# Side-chain changes in a minibinder against RsfS

The starting design was an 83-residue helical minibinder, modelled with its first and third helices against the bacterial ribosomal silencing factor RsfS.

Target sequence: MKSLKQFMIDVLEDNKAENIISINVKNKSSITDIMILVSGRSTRHVQSIADNLINKLKKNKIKPLGIEGYSQSEWILIDYGDILIHVMHPDAREFYSIEKLWDESLQSDGLIYQ

Starting design: SSPAVQKAMKEGLAAAEAMVQKYLDENPDNEDPADTKAEVEKITAELLSKLTYFPGSVLEKLAAIFRKMIFYLFRFRYRKRKR

Folding the sequences together gives this model.
């Protein structure tokens, strides 16, 4: 049996998302429980990854609670409640370095998927 | 990003968490979207007021991450109230 988190990661991999990291922030952040960060190669690829993830989860009756940044597609944020998905262009991924914002406060969960 | 920018984001988001919690404690029954949006902008402006030594292009990127993260702080906290 596959968790929702693992199902999402499988879909992201199928869509050739790069540099996939999963971070457990439940004990350290009030934003969500899990953040999944991925890179696309271009704004078009970022948009395609987000579209395909949303469509695949919809077929399984799971809808996002919100989406931000879709029109620019440099940093798309998809809210699935306890899981927050970041689909980012490489420039945005490098500039913000979101994974570093919760360094000492993180459950080092993001390295387990590798 | 530079160490100074990373520090500003990290400290800014930590400060934002406290400001959001204070607002929620003072407004336990209010989840109005317009009031939430106004508070997101207020907190963002306050954080940026302490960071004016950065170039405008960096300030725009800091504003973007602060707005996004503060907005989702509110949404997450509102969802937790229902449980």
């Amino acid at each position: 049996m596959k968790s929702l988190k693992q199902f999402m990661i499988d879909v992201l991999e199928d869509n050739k998302a790069e540099n996939i990291i999963s971070i457990n922030v439940k004990n350290k952040s009030s934003i969500t429980d899990i953040m999944i960060l991925v890179s696309g190669r271009s704004t078009r690829h970022v948009q395609s990854i987000a579209d395909n993830l949303i469509n695949k989860l919809k077929k399984n009756k799971i809808k996002p609670l919100g989406i931000e940044g879709y029109s620019q597609s440099e940093w798309i944020l998809i809210d699935y409640g306890d899981i927050l998905i970041h689909v980012m262009h490489p420039d945005a991924r490098e500039f913000y370095s979101i994974e570093k914002l919760w360094d000492e406060s993180l459950q080092s969960d993001g390295l387990i998927y590798q | 990003s530079s160490p100074a920018v990373q520090k500003a984001m990290k400290e800014g988001l930590a400060a934002a968490e406290a400001m959001v919690q204070k607002y929620l404690d003072e407004n336990p029954d209010n989840e109005d979207p317009a009031d939430t949006k106004a508070e997101v902008e207020k907190i963002t402006a306050e954080l940026l007021s302490k960071l004016t030594y950065f170039p405008g292009s960096v300030l725009e990127k800091l504003a973007a991450i602060f707005r996004k993260m503060i907005f989702y702080l509110f949404r997450f906290r509102y969802r937790k109230r229902k449980r």

Helix 3 formed most of the interface, crossing the target strands that carry Trp75, Leu77 and Asp79 and reaching the target loop at Ser30 and Ile31. Helix 1 lay beside the target's helical residues Phe95, Tyr96 and Leu101. All structures, and whether each mutation strengthened or weakened binding, were computed predictions that no experiment checked.

## 1. M69G

M69G, in helix 3, was expected to hurt greatly compared with the starting design. Met69 had rested against target Ile31 and Trp75, and with glycine the binder could not be placed reliably. Glycine has no side chain to cover that hydrophobic patch and also tends to loosen helices, so either effect may have contributed.

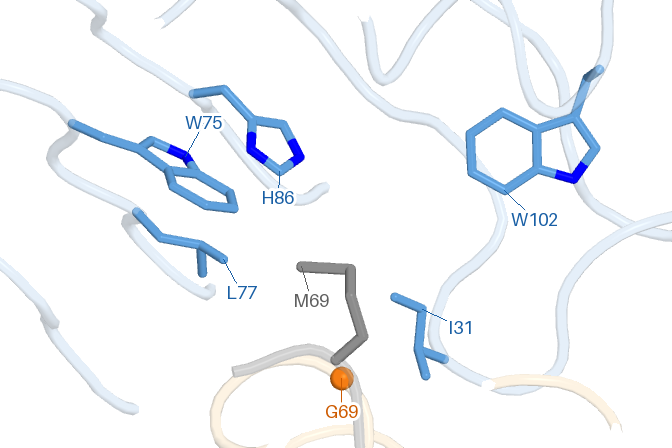
M69G is shown near target Ile31 and Trp75, with the old side chain gray, the new residue orange and the target's residues blue. Throughout, dashed lines are the polar contacts of just the one model drawn; the description keeps to bonds found in a majority of the models.

## 2. K68V

A large loss was also expected from K68V. The binder's Lys68 had extended from helix 3 along target Trp75 and Leu77, whereas valine only grazed target Glu68 and Leu77. Binder Met9 picked up target Leu101, but this did not compensate. The long hydrocarbon stem of lysine probably covered the strand surface better than a short, branched side chain could.

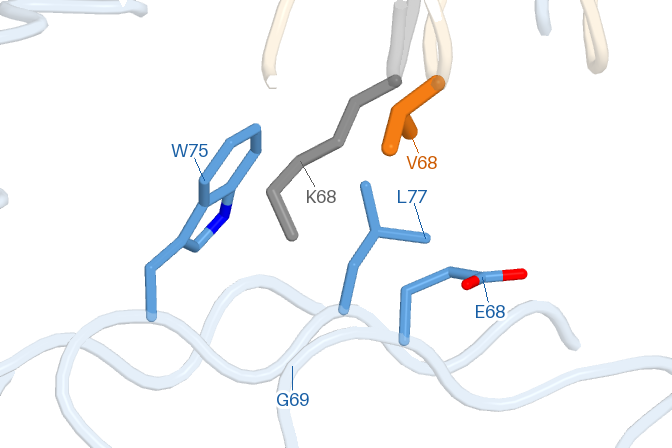
K68V is shown beside target Glu68, Trp75 and Leu77.

## 3. E17H

In helix 1, E17H was expected to hurt badly. Glu17 had only skimmed target Lys28, Ser29 and Ser30, yet the histidine variant had no dependable binding position. A negative charge near that lysine may have been useful, but such light contacts did not explain the size of the loss.

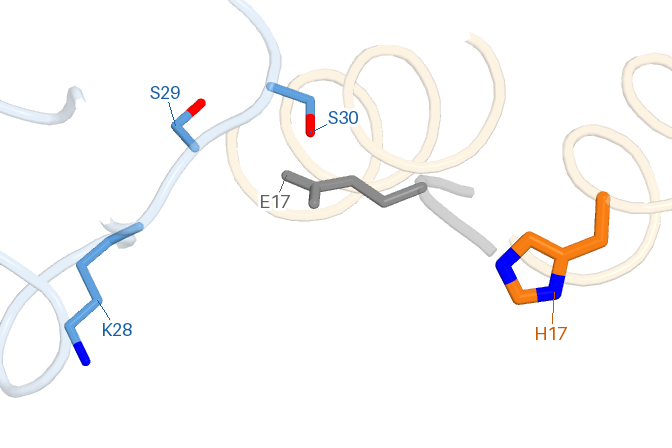
The E17H variant is laid onto the earlier design's pose near target Lys28, Ser29 and Ser30.

## 4. S1N/I65Q/Y72H/R75Q

Together, S1N/I65Q/Y72H/R75Q were expected to hurt severely. The binder's N-terminal Ser1 had hydrogen-bonded to the target backbone at Glu94 and Phe95. In helix 3, Ile65 had touched target Trp75 and Tyr96, Tyr72 had covered the strands around target Leu77, and Arg75 had formed a salt bridge with target Asp79. The variant's placement was uncertain. Losing hydrophobic surface and a charge pair was a plausible cause, though no mutation could be singled out.

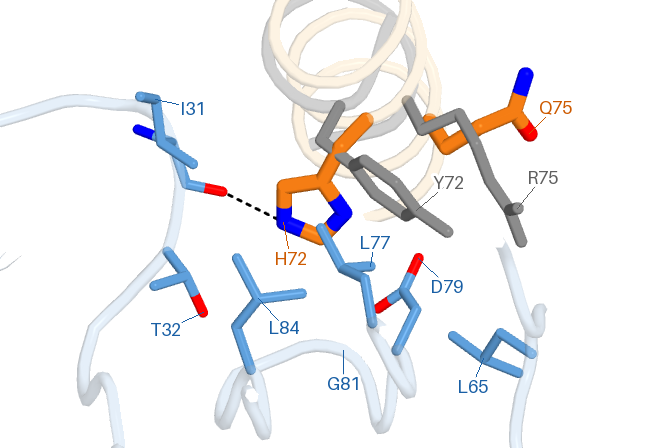
Y72H/R75Q is shown with target Leu65, Leu77, Asp79 and Leu84.

## 5. K68T

K68T was expected to hurt, though less than valine had at this position. Threonine kept the lysine's contact with target Trp75 but lost target Leu77, and binder Met9 again reached target Leu101. Holding on to the tryptophan may explain the milder penalty, while both short replacements suggested that reach mattered here.

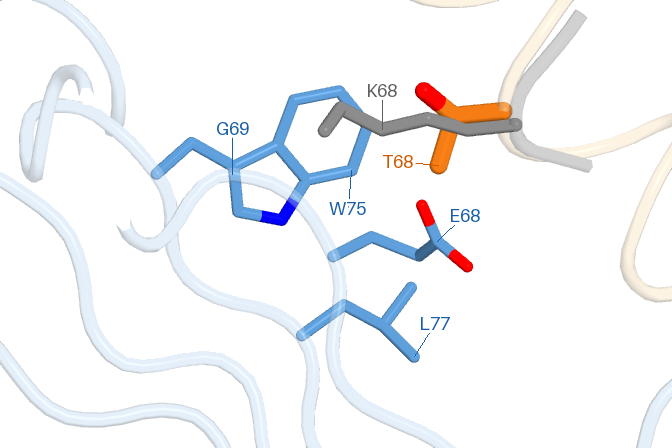
K68T is shown beside target Glu68, Trp75 and Leu77.

## 6. K10D/K68M/R77Q/K80R

The combination K10D/K68M/R77Q/K80R was expected to do considerable harm. Binder Lys10 had leaned on target Leu101, and binder Lys68 on target Trp75 and Leu77. Farther along helix 3, Arg77 had hydrogen-bonded to target Ser30, and Lys80 had brushed target Asp33. No trustworthy complex emerged, and with so much changed it remained unclear whether the long methionine could stand in for lysine.

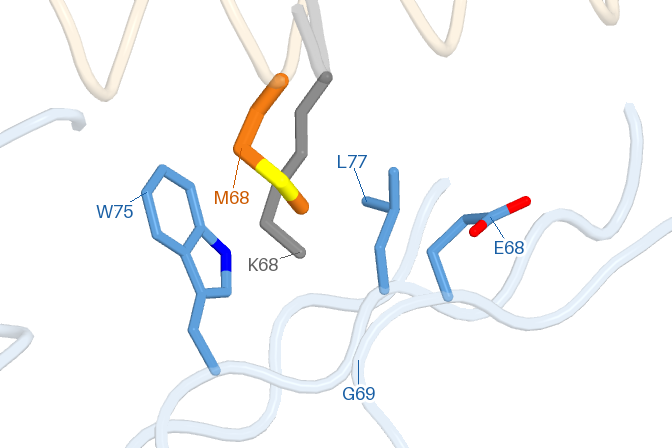
K68M is shown near target Glu68, Trp75 and Leu77.

## 7. M9H/Y72A

M9H/Y72A was expected to help, and it replaced the starting design as the running best. In helix 1, residue 9 moved from target Tyr96 to Leu101. In helix 3, Tyr72 had contacted target Glu68, Leu77, Asp79 and Leu84, of which alanine kept only Leu84.

Binder Lys68 and Phe71 now met target Glu68, and binder Leu13 met target Trp102, although binder Gln6 and Arg75 lost hydrogen bonds to the target backbone. Removing the bulky ring may have let its neighbours settle against the strands, but neither mutation was tested alone.

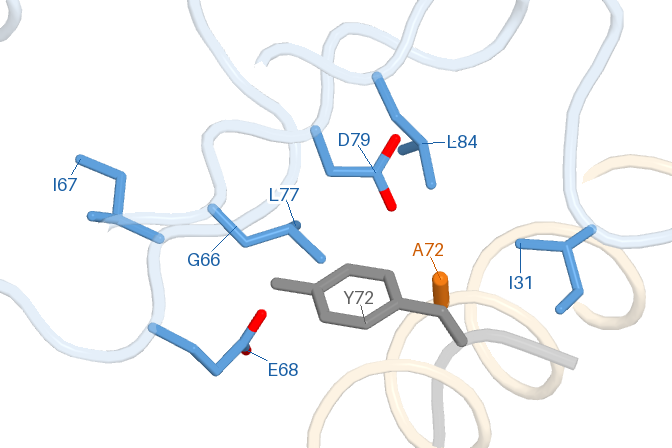
Y72A is shown among target Glu68, Leu77, Asp79 and Leu84.

## 8. K61M/I65V/M69L/F71Y

Against the new running best, K61M/I65V/M69L/F71Y was expected to hurt. Positions 61, 65 and 71 of helix 3 kept their packing partners. Leu69, however, lost the methionine's contact with target Trp75 and scarcely reached target Ile31, while binder Arg75 came away from target Gly66. Branched leucine may have fitted less well than flexible methionine, although its share of the loss was not isolated.

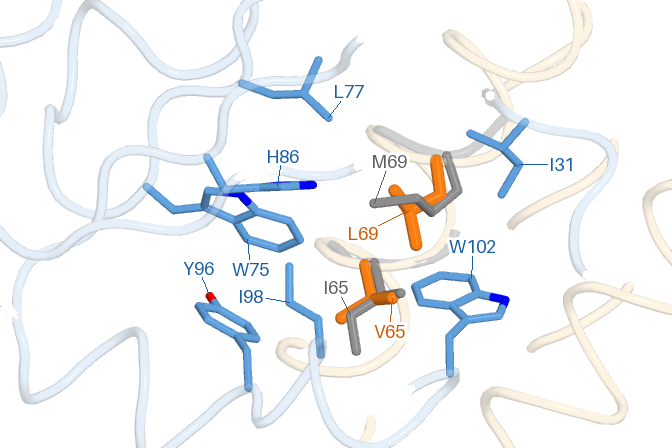
I65V/M69L is shown with target Ile31, Trp75, Tyr96 and Ile98.

## 9. A64D

The single mutation A64D was expected to help and was carried forward. Ala64, in helix 3, had made only glancing contact with target Trp75 and Tyr96, whereas aspartate hydrogen-bonded to that tyrosine. New hydrogen bonds also ran from binder Lys68 and Arg79 to the target backbone at Trp75 and Gly81, respectively. A polar group at the edge of the aromatic patch may have seated the helix better.

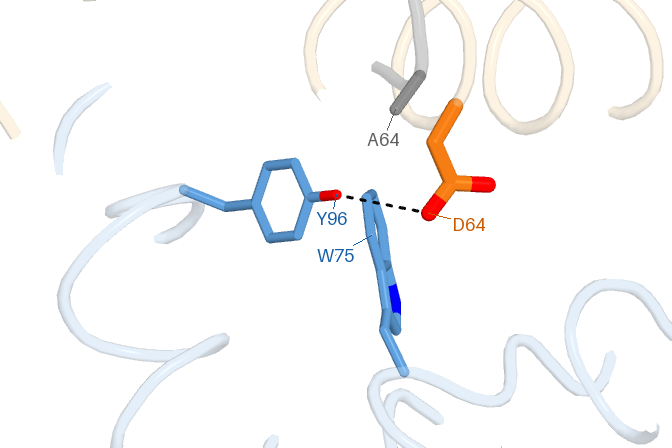
A64D is shown next to target Trp75 and Tyr96.

## 10. R75L/F76W

R75L/F76W, late in helix 3, was expected to hurt sharply. Binder Arg75 had formed salt bridges with target Glu68 and Asp79, and binder Phe76 had nestled against the target loop from Ser30 to Thr32. The variant found no convincing position. Leucine cannot pair with acids and tryptophan may have crowded the loop, but this design could not separate those effects.

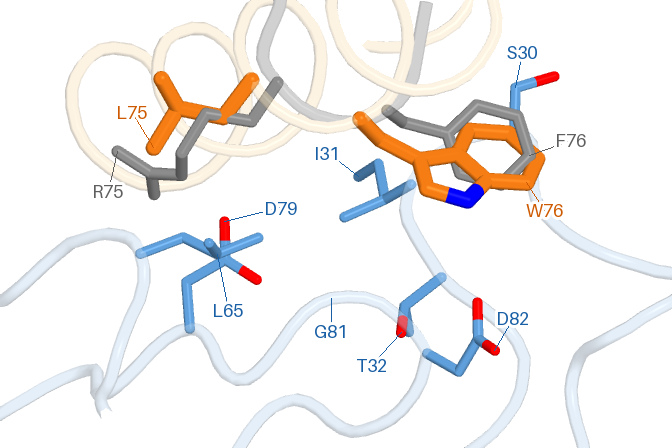
R75L/F76W is shown near target Ser30, Ile31, Thr32 and Asp79.

## 11. K61P

Introducing proline with K61P was expected to hurt. Like the lysine, Pro61 lay against target Phe95 and Tyr96, but binder Lys68 lost its hydrogen bond to the backbone of target Trp75. Proline restricts the backbone and lacks an amide hydrogen, so it may have altered how helix 3 sat even though the local packing survived.

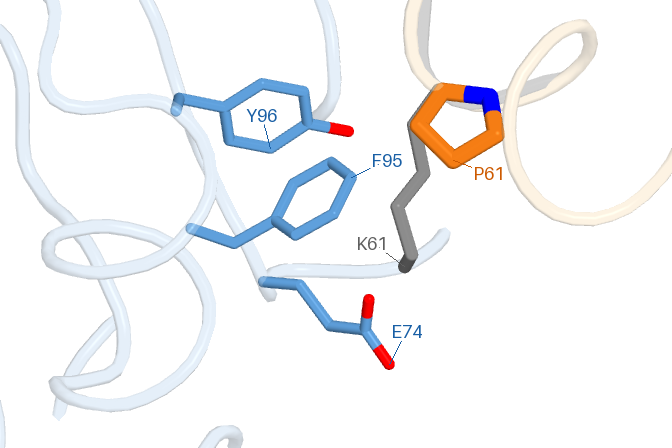
K61P is shown beside target Phe95 and Tyr96.

## 12. K61N/F71L/L73V/R79A

Heavy damage was expected from K61N/F71L/L73V/R79A, all in helix 3. Asn61 kept its partners and added a hydrogen bond to the backbone of target Phe95. Leu71 stayed on target Glu68, and Val73 retained target Ile31 but lost Ser30. Ala79 gave up the arginine's contacts with target Leu65 and Gly81 and its salt bridge to target Asp82. The whole binder shifted, perhaps because this end of the helix had lost an anchor, though the other mutations may have contributed.

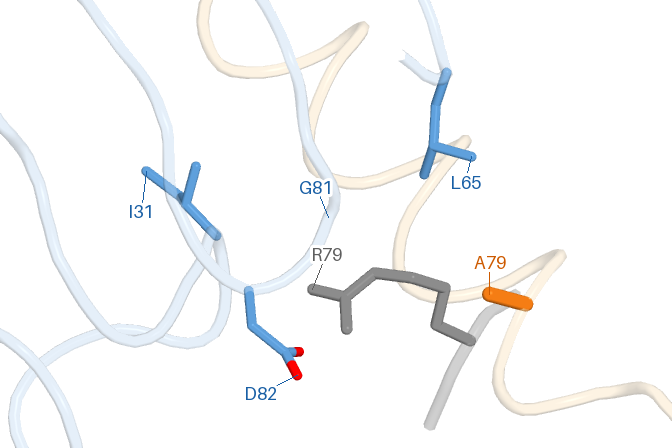
R79A is shown with target Leu65, Gly81 and Asp82.

## 13. K61V/L73E/R75E/F76Y

K61V/L73E/R75E/F76Y was expected to hurt greatly. Binder Lys61 had contacted target Phe95 and Tyr96, while binder Leu73 and Phe76 had covered target Ser30 and Ile31. No reliable arrangement was found for the variant. Glutamate at binder position 75 would probably repel target Glu68 and Asp79, the arginine's former partners, and another at 73 would put charge against a hydrophobic side chain. Neither explanation was tested separately.

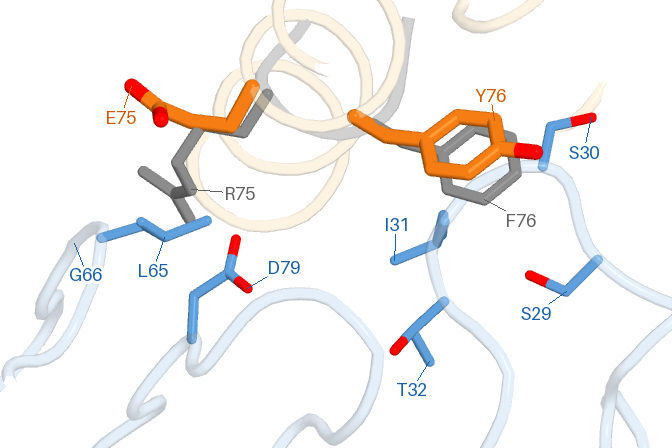
R75E/F76Y is shown with the variant laid onto the earlier design's pose, near target Ser30, Ile31 and Asp79.

## 14. I65V

On its own, I65V was expected to make little difference, and the running best kept isoleucine. Valine touched target Trp75 and Tyr96 just as isoleucine had, so the missing carbon appeared dispensable. This hinted that the loss in design 8 involved its other mutations, although that design lacked binder Asp64.

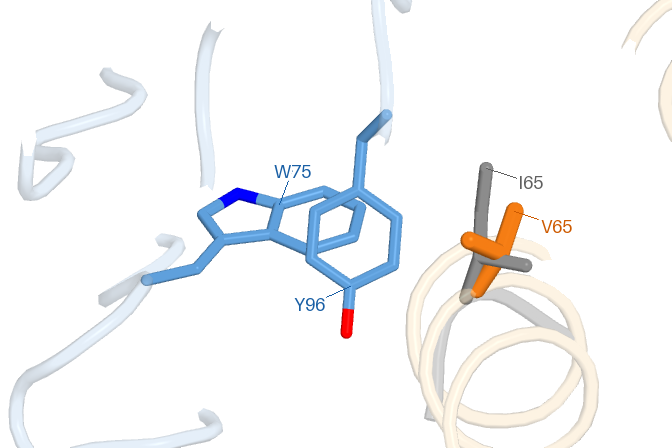
I65V is shown against target Trp75 and Tyr96.

## 15. R75L

R75L alone was expected to hurt severely. Leucine lost the salt bridges to target Glu68 and Asp79 and made only faint contact with target Leu65 and Asp79. The hydrogen bond from binder Lys68 to the backbone of target Trp75 also disappeared. This acidic patch apparently called for a long, positive side chain, consistent with the poor showing of the combinations that put glutamine, leucine or glutamate here.

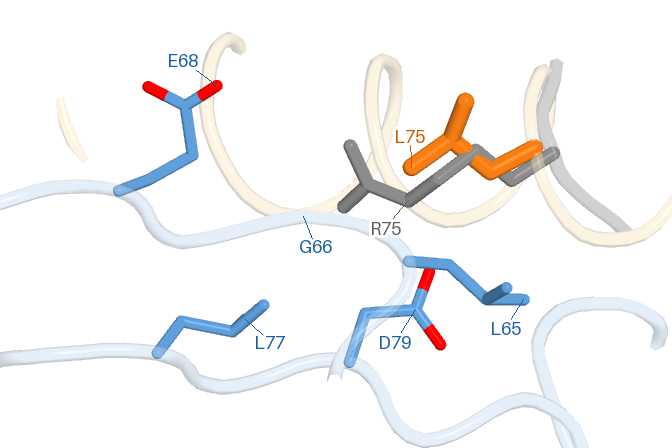
R75L is shown near target Leu65, Glu68 and Asp79.

## 16. I65F

I65F was expected to help, and it joined the running best. Phenylalanine kept the isoleucine's contacts with target Trp75 and Tyr96 and extended to target Ile98 and Leu101. Binder Leu13 gained target Ile31, while binder Asp64 lost its hydrogen bond to target Tyr96. The ring probably filled a hydrophobic hollow that isoleucine and valine had occupied only in part.

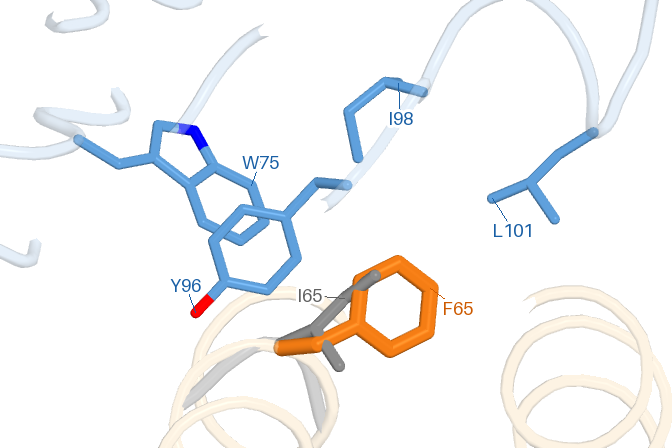
I65F is shown among target Trp75, Tyr96, Ile98 and Leu101.

## 17. H9M/A72V/L73I/R83Q

The set H9M/A72V/L73I/R83Q was expected to help and gave a new running best. The restored Met9 touched target Leu101 as well as Tyr96, which had by then become the histidine's partner. Val72 sat against target Ile31, Leu77 and Leu84, where alanine had been making only marginal contact. Ile73 kept target Ile31 but lost Ser30, and binder residue 83 had no lasting partner before or after. Binder Leu13 and Met69 both left target Ile31.

Valine may have offered a useful size between alanine and tyrosine, but the gain belonged to the mutations as a group.

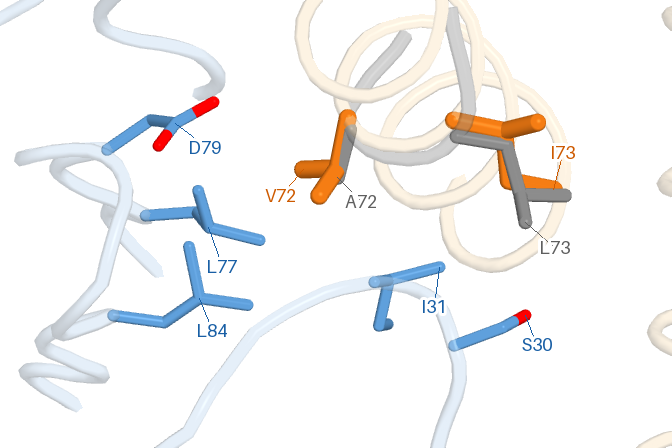
A72V/L73I is shown with target Ser30, Ile31, Leu77 and Leu84.

## 18. E17D/F65V/K68V/R79W

E17D/F65V/K68V/R79W was expected to hurt badly. Asp17 preserved a hydrogen bond to target Ser30 that Glu17 made in the running best. Binder Trp79 kept target Leu65 and Gly81 and added Asp82, and binder Met69 and Phe76 also gained contacts. However, Val65 lost target Ile98 and Leu101, and Val68 lost target Leu77 and the hydrogen bond to the backbone of target Trp75. The earlier single mutations suggested that shortening these two side chains outweighed the added packing.

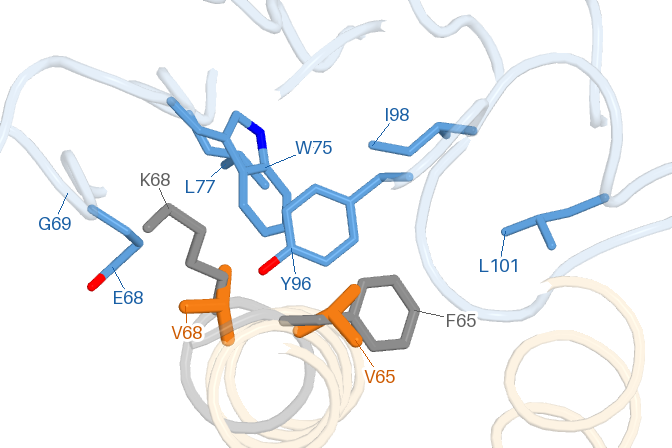
F65V/K68V is shown near target Trp75, Leu77, Ile98 and Leu101.

## The best design and what RsfS favored

Design 17 was the best overall and was predicted to bind far better than the starting design, from which it differed by A64D/I65F/Y72V/L73I/R83Q.

Final sequence: SSPAVQKAMKEGLAAAEAMVQKYLDENPDNEDPADTKAEVEKITAELLSKLTYFPGSVLEKLADFFRKMIFVIFRFRYRKRKQ

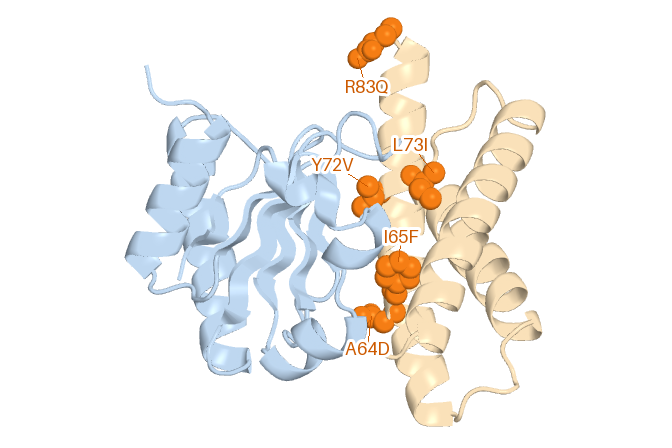
The whole final complex is shown with the target pale blue, the binder pale orange and the side chains that differ from the start as orange spheres.

The predictions favored an interface carried by helix 3, with a hydrophobic centre and long charged side chains beside it. The clearest preferences in the binder were phenylalanine at 65 for the hollow around target Trp75 and Tyr96, lysine at 68 to reach across the strands, and arginine at 75 for target Glu68 and Asp79. Single mutations also supported methionine at 69, glutamate at 17 and aspartate at 64, although the aspartate's hydrogen bond did not persist.

Combined mutations gave weaker support for a small hydrophobic residue at binder position 72, hydrophobic residues at 73 and 76 facing target Ile31, and arginine at 79. The predictions argued against glycine at 69, proline at 61, histidine at 17, short branched residues at 68, and a neutral or acidic side chain at 75.